# Tuning a minibinder against a bacterial anti-anti-sigma factor

The starting design was a helical minibinder of 93 residues that laid its third and fourth helices against a bacterial anti-anti-sigma factor. All structures and binding outcomes described here were computed, and none was measured.

Target sequence: MDRVPILRLQDYLLVTIQVELHDQLAVTLQDDLTQTLSRTHASGVLIDISALEIVDSFIGRTLAHIAAMARVMDANTVIVGMRPAVAITLVELGMTLDGINTALNVDKGMALLRDLGSEGLETDDA

Starting binder sequence: MSEEMRELLEEYREQMREAIRRGDDEEVRRLAQEALDRLVNAKNPEERAEAIALLKSLAEVVEEEADGETAWEIFLEAFQEYQRRLGAFRRAQ

Modelled complex:
């Protein structure tokens, strides 16, 4: 059974999507992410989709579902590596990624997660 | 789509290419915002299809020219703003 690896980067989790997500793989990923977030108390999830050239409504819904789950567990989600053409495809499909942030790459995504985490402190603008 | 629209797409592509090459971040933002505004304001399937064609044309240029991260970031910022507007609209229903 295939699994999407979940990597730990500092206080964040990194998921890289390199293959098309079919139903079982997406369910397994969501379960694994829930378990890992609960165990580690990570404050952020980075989802790298730079390898995706073609996306469909299932991918969009899966990303939105992951972000909603992570938010329940007090973690922010950032999608990184989204190609402009992929972004336009999501628009064509009428998909929203409401409550999901985007950044150019992992480094910028980590910086964004750090900024989002400091919102609770309010006095630390980094 | 008309011959006039095809000429408009070529003009937008050239404007975006020139803006990226000269580092004109304000023009890059304006072009992206204009295309997204056309999508938000589309009244029928033809206008929607034209807005999508424009966005695809601009995205192609950004990908071709955007080894410079700035243009890609500006495009994604405009896209993120559009997503927030769309999400707020859907929550109100």
């Amino acid at each position: 059974m295939d699994r999407v690896p979940i990597l730990r980067l500092q206080d964040y989790l990194l998921v890289t999507i390199q293959v098309e997500l079919h139903d079982q793989l997406a369910v397994t990923l969501q379960d694994d992410l829930t378990q890992t977030l609960s165990r580690t108390h990570a404050s952020g999830v980075l989802i790298d989709i730079s390898a995706l050239e073609i996306v469909d409504s299932f991918i969009g819904r899966t990303l939105a579902h992951i972000a909603a789950m992570a938010r329940v567990m007090d973690a922010n989600t950032v999608i990184v590596g989204m190609r402009p053409a992929v972004a336009i495809t999501l628009v064509e499909l009428g998909m929203t990624l409401d409550g999901i942030n985007t950044a150019l790459n992992v480094d910028k995504g980590m910086a964004l997660l750090r900024d989002l985490g400091s919102e609770g402190l309010e006095t630390d603008d980094a | 789509m008309s011959e006039e629209m095809r000429e408009l797409l070529e003009e937008y592509r050239e404007q975006m290419r020139e803006a990226i090459r000269r580092g004109d971040d304000e023009e890059v933002r304006r072009l992206a915002q204009e295309a997204l505004d056309r999508l938000v304001n589309a009244k029928n399937p033809e206008e929607r299809a034209e807005a999508i064609a424009l966005l695809k044309s601009l995205a192609e240029v950004v990908e071709e020219e955007a080894d410079g991260e700035t243009a890609w970031e500006i495009f994604l910022e405009a896209f993120q703003e559009y997503q927030r507007r769309l999400g707020a609209f859907r929550r109100a229903q």

Binder helix 3 ran along a target helix, touching its P84, A85, I88, V91 and E92. Binder helix 4 spanned that helix and the neighboring loops, with salt bridges from E73 to target K108 and from R91 to target D98.

Each design below was made from the template, meaning the best sequence so far, and compared with it. Mutations always refer to the binder.

## L55->E and Q83->E

L55->E with Q83->E was predicted to weaken binding. L55 in helix 3 had rested on target I88, and Q83 in helix 4 on target T96, but the mutant could not be placed reliably. Putting a charge against a hydrocarbon side chain like I88 may have been costly, though either glutamate could have been responsible.

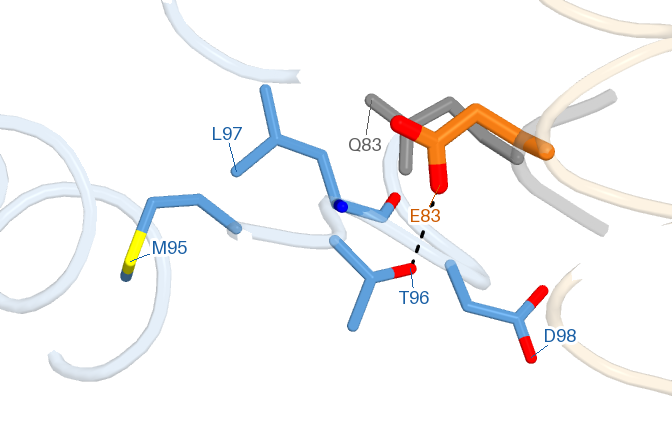
Q83->E near target M95, T96, L97 and D98, with the old side chain in gray, the new one in orange and target residues in blue. These views use one predicted model apiece and draw its polar contacts as dashes; the discussion ignores those that don't recur across predictions.

## L55->I and R90->M

The pairing of L55->I and R90->M was predicted to be neutral. Isoleucine only grazed target I88, while methionine gave up the faint contact R90 had made from helix 4 to target G94 and T96. Other contacts shifted, including a lost salt bridge from K56 to target E92, with little net effect. The template stayed.

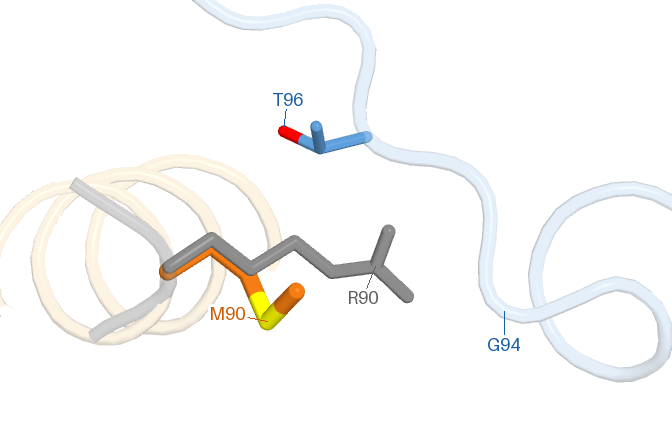
R90->M beside target G94 and T96.

## I52->F and E63->K

Together, I52->F and E63->K were predicted to be strongly deleterious. In helix 3, I52 had leaned on target E92, while E63 had touched target P84 and hydrogen-bonded to the backbone of A85. No trustworthy pose emerged. The ring may have been too bulky, or lysine may have failed to replace glutamate as a hydrogen-bond acceptor.

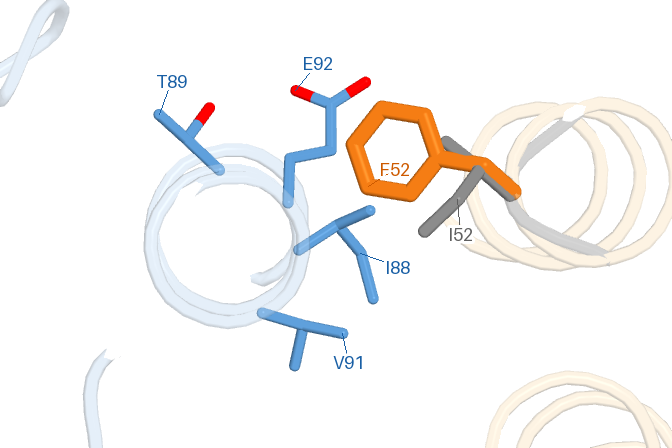
I52->F laid onto the earlier design's pose, with target I88, T89, V91 and E92.

## K56->R and F75->M

K56->R plus F75->M was predicted to strengthen binding, and this design became the template. Arginine kept both of lysine's roles in helix 3, lying against target I88 and pairing with E92. In helix 4, methionine lost the contacts F75 had made with target P84 and I88.

Nearby, binder A59 reached target I88 and binder W72 reached target A87, while L55, E63 and W72 each lost a contact. The helices may have settled into a better fit, but neither mutation could be credited alone.

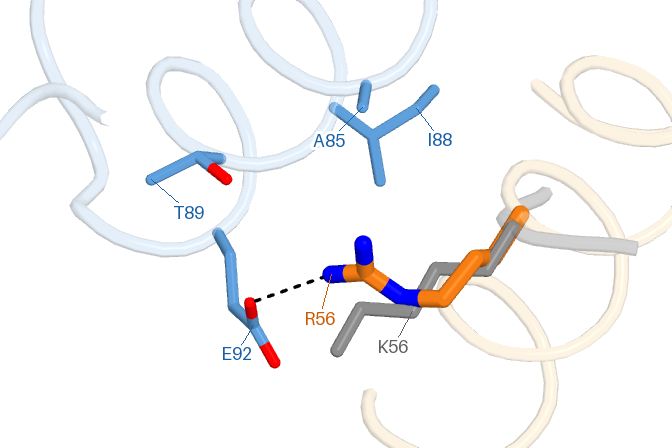
K56->R with target A85, I88, T89 and E92.

## L55->H and E69->I

Binding was predicted to weaken with L55->H and E69->I. Histidine pressed on target I88, which L55 now only brushed, and isoleucine in helix 4 touched target L104 as glutamate had. Contacts elsewhere came and went, including the loss of those newly made by binder A59 and W72. Closer contact with I88 was evidently not enough.

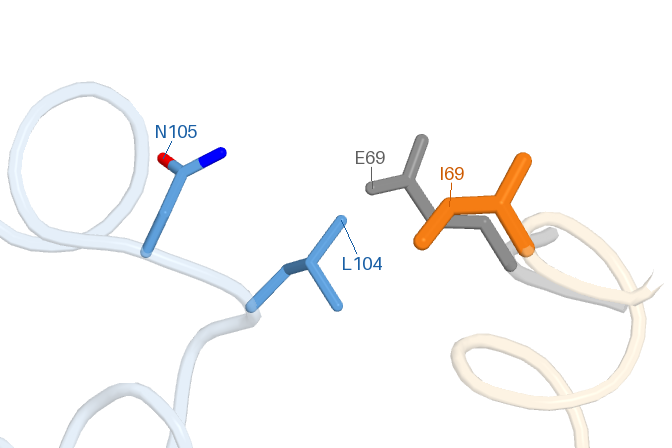
E69->I next to target L104 and N105.

## I52->T and Q80->E

The design carrying I52->T and Q80->E was predicted to bind more weakly. In the current template I52 touched target V91 and E92, but threonine kept only E92. In helix 4, glutamate traded Q80's hydrogen bond with target N101 for bonds to T102. Losing hydrophobic cover over V91 was one plausible cost.

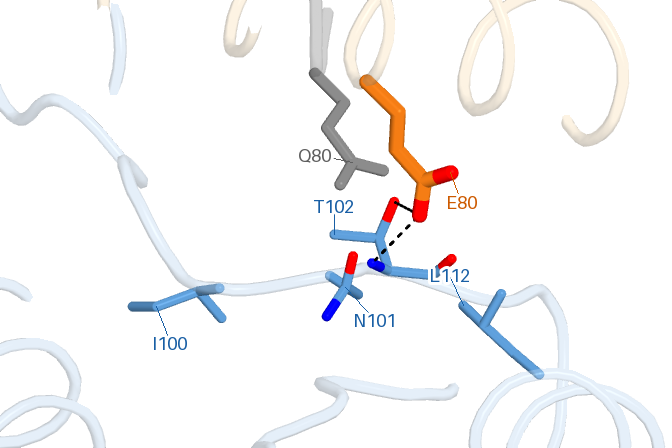
Q80->E among target I100, N101, T102 and L112.

## G87->N and R90->I

Combining G87->N with R90->I left predicted binding about the same. Late in helix 4, G87 had barely reached target D98, and asparagine only skimmed T96 and D98. Isoleucine lost R90's slight contact with target T96. These marginal contacts seemed to matter little, and the template was kept.

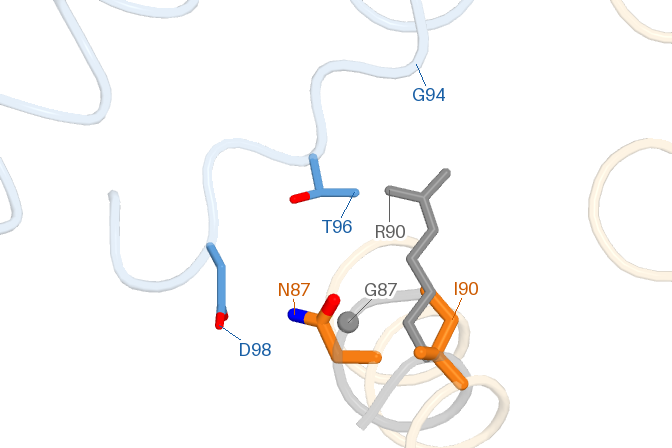
R90->I and G87->N facing target G94, T96 and D98.

## E69->R and Q83->L

E69->R and Q83->L were jointly predicted to be deleterious. Arginine still touched target L104. Leucine settled on target T96, whereas Q83 had lightly brushed the loop from M95 to D98, and binder L55 regained target I88. The contacts did not explain the decline, although leucine has no polar group to offer a loop's backbone.

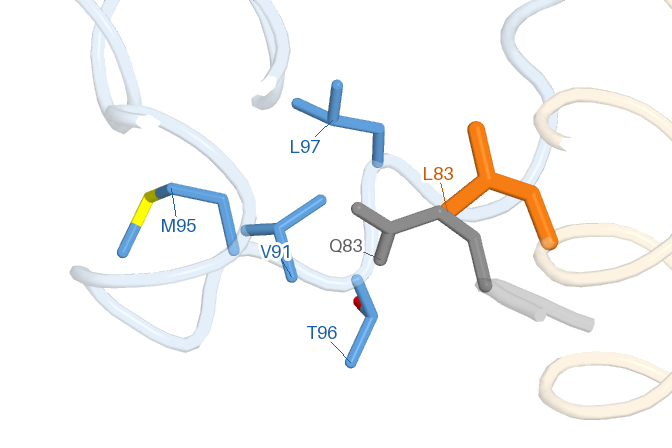
Q83->L with target V91, M95, T96 and L97.

## F79->G and Q80->H

F79->G with Q80->H was predicted to weaken binding sharply. These helix 4 neighbors had touched target I88 and hydrogen-bonded to target N101, respectively, and the mutant had no dependable pose. Glycine removes the entire ring and tends to destabilize helices, making it the likelier culprit, though histidine may have contributed.

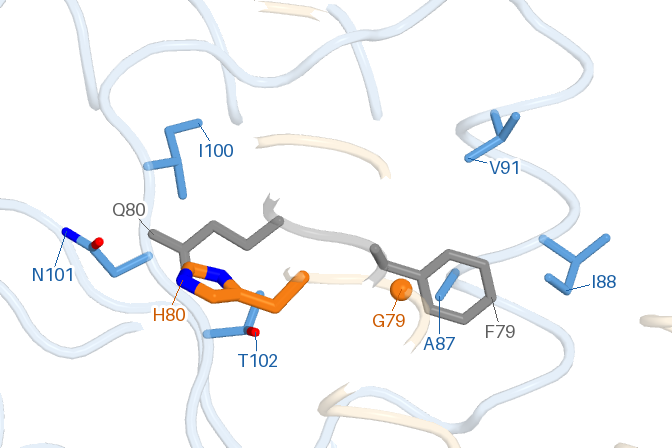
Q80->H and F79->G with target A87, I88, V91, I100, N101 and T102.

## R48->S and E73->W

A large loss of binding was predicted for R48->S and E73->W. R48 in helix 3 had hydrogen-bonded to the backbone of target V91 and E92. E73 in helix 4 had lain against target L104 and formed a salt bridge with K108. The mutant's placement was uncertain, perhaps because two widely separated polar anchors disappeared at once.

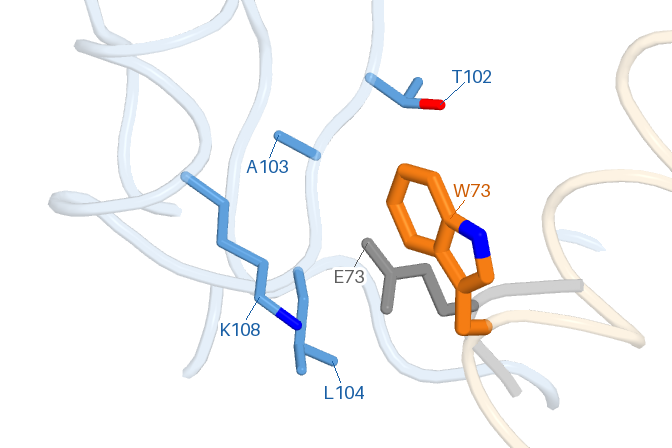
E73->W near target T102, A103, L104 and K108.

## R48->K and R56->D

The R48->K and R56->D design was predicted to be strongly deleterious. Lysine kept the charge but made no lasting target contact, suggesting that the backbone bonds needed arginine's reach and guanidinium group. Aspartate scarcely touched target I88 and lost the salt bridge to E92, whose negative charge it would tend to repel.

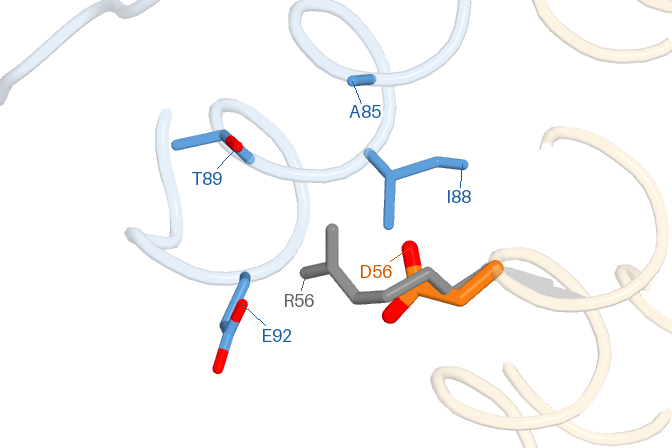
R56->D with target A85, I88, T89 and E92.

## W72->Q and Q83->L

W72->Q alongside Q83->L was predicted to weaken binding. Early in helix 4, W72 had covered target R83, P84 and A87 and hydrogen-bonded to the backbone of M82. Glutamine retained only P84. Leucine made glancing contact with target V91 and L97, apparently too little to compensate.

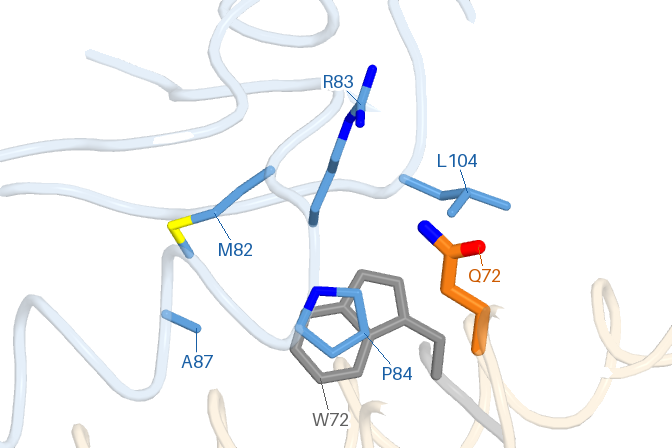
W72->Q against target M82, R83, P84, A87 and L104.

## W72->Q and Q83->M

W72->Q alongside Q83->M was predicted to be neutral, leaving the template in place. Glutamine again touched only target P84, but methionine nestled against target V91, T96 and L97. Binder R56 and E63 also gained hydrogen bonds to the target.

This design differed from the previous one only at position 83, so methionine was favored over leucine in this background. Its flexible, unbranched chain probably fitted the loop better.

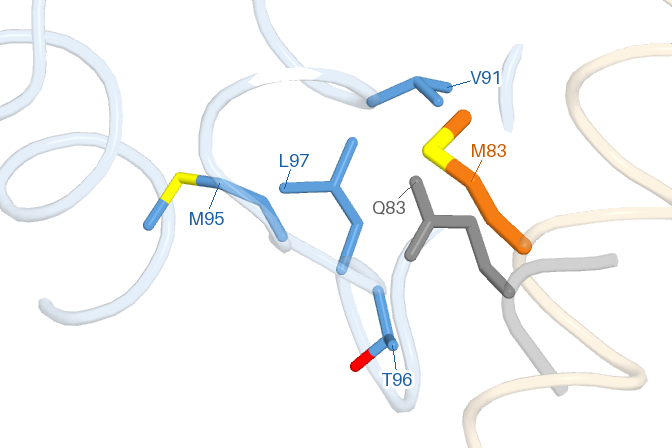
Q83->M with target V91, M95, T96 and L97.

## L76->I

On its own, L76->I was predicted to weaken binding greatly. From helix 4, leucine had lightly touched target M82, T102, A103 and L104. Isoleucine sat more firmly on M82 and T102, but binder A59 lost target I88 and binder W72 lost target A87. Branching nearer the backbone may have nudged the helices out of place, although the contacts hardly explained so large a drop.

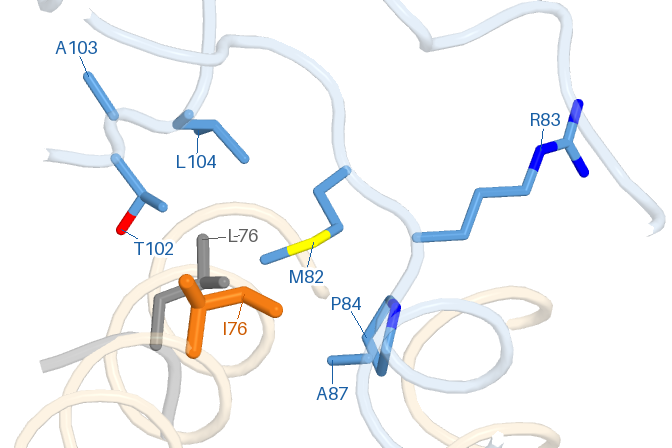
L76->I with target M82, R83, P84, A87, T102, A103 and L104.

## G87->I

The single mutation G87->I was predicted to be beneficial and was carried into the template. Where glycine had barely reached target D98, isoleucine lay against both T96 and D98. Binder L55 also firmed up on target I88, and binder L76 on target T102 and A103. A hydrophobic side chain probably filled space that asparagine had only skimmed, and replacing glycine may have steadied helix 4.

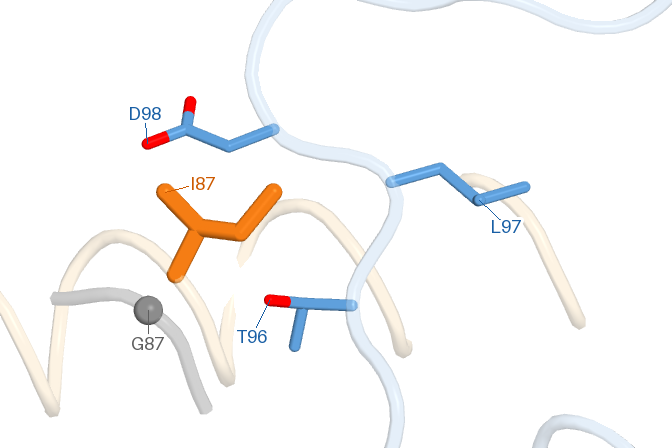
G87->I beside target T96, L97 and D98.

## R48->L and L55->Y

Predicted binding weakened steeply with R48->L and L55->Y. Leucine could not make R48's hydrogen bonds to the backbone of target V91 and E92, and lost steady contact altogether. Tyrosine remained on target I88, as L55 had, so the missing arginine seemed the more likely cause.

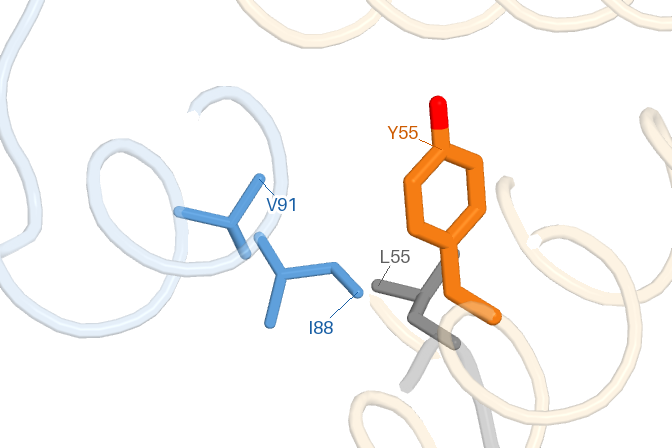
L55->Y next to target I88 and V91.

## R48->F and R56->H

R48->F together with R56->H was predicted to be highly deleterious. Phenylalanine merely grazed target E92, with none of the backbone bonds. Histidine, shorter than arginine and usually uncharged, stayed on target I88 but lost the E92 salt bridge. Both polar links to this end of the target helix were gone, which probably accounted for much of the loss.

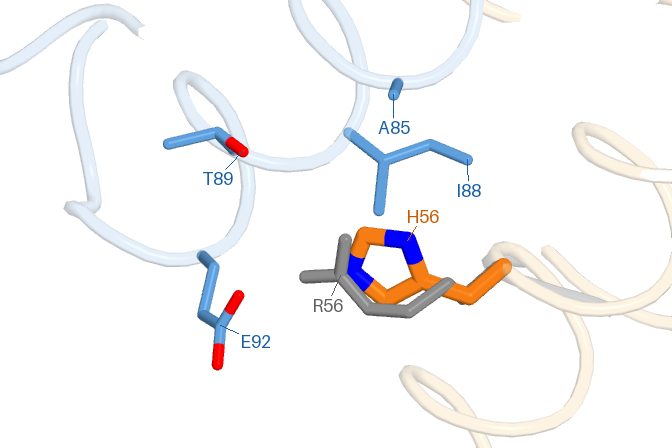
R56->H with target A85, I88, T89 and E92.

## Q80->K and R84->E

Introducing Q80->K and R84->E was predicted to weaken binding. In this template Q80 hydrogen-bonded to the backbone and side chain of target T102, whereas lysine only brushed N101. Binder position 84, also in helix 4, had no stable target contact before or after. The lost bonds, along with looser packing by binder L76, offered the simplest explanation.

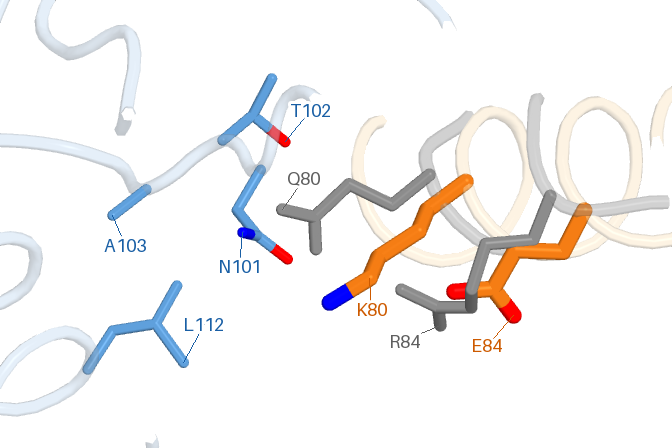
Q80->K and R84->E near target N101, T102, A103 and L112.

## A66->P and F79->W

A66->P with F79->W was predicted to strengthen binding, and both were kept. F79 had touched target M82, A87 and V91. Tryptophan held M82 and A87, exchanged V91 for L90 and L97, and hydrogen-bonded to the backbone of A87. Binder L76 and Q80 lost some packing on target T102.

The larger ring and its NH donor plausibly suited this hydrophobic patch. Position 66 made no steady target contact as either residue, but proline may have stiffened the binder's loop, so the credit could not be divided.

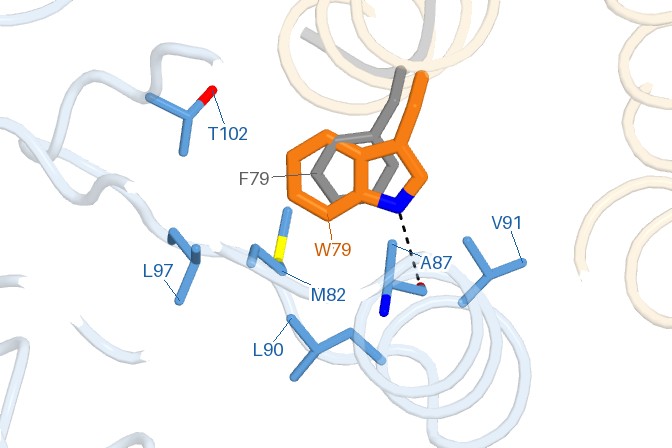
F79->W among target M82, A87, L90, V91, L97 and T102.

## The final design

That last design was the best overall. It carried K56->R, A66->P, F75->M, F79->W and G87->I, had a confidently modelled interface, and was predicted to bind far more strongly than the start.

Final binder sequence: MSEEMRELLEEYREQMREAIRRGDDEEVRRLAQEALDRLVNAKNPEERAEAIALLRSLAEVVEEEPDGETAWEIMLEAWQEYQRRLIAFRRAQ

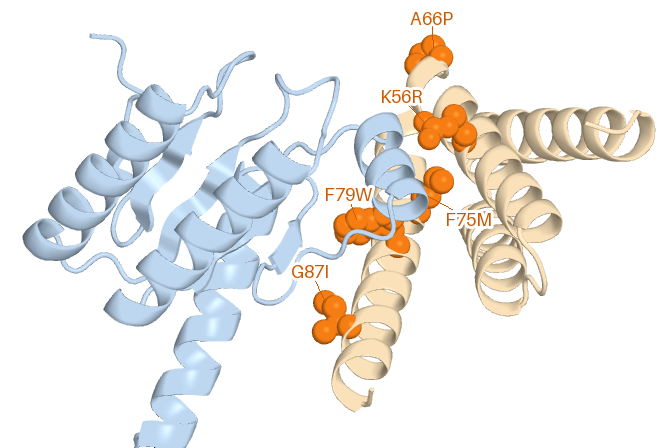
The whole final complex, with the target in pale blue, the binder in pale orange and side chains that differ from the start as orange spheres.

## What this target wants from a binder

The predictions favored a hydrophobic center. Binder I52, L55 and A59 covered target P84, I88 and V91, while W72 and W79 combined broad packing with hydrogen bonds to the target backbone. W72 could be replaced without a net predicted loss when methionine occupied position 83. Isoleucine at binder position 87 extended the interface over target T96 and D98.

Around that center, the predictions favored well-matched polar groups: binder R48 for the backbone of target V91, R56 for target E92, E73 for target K108 and Q80 for target T102. Binder position 83 did best with an unbranched chain, glutamine or methionine, beside the target's M95 to L97 loop.

The predictions argued against replacing R48, even with lysine, against removing the positive charge at 56 or the ring at 79, and against leucine at 83. Those lessons came from paired mutations and remain inferences. The clearest single warning was isoleucine at 76, where even an isomer of the original leucine was predicted to weaken binding greatly.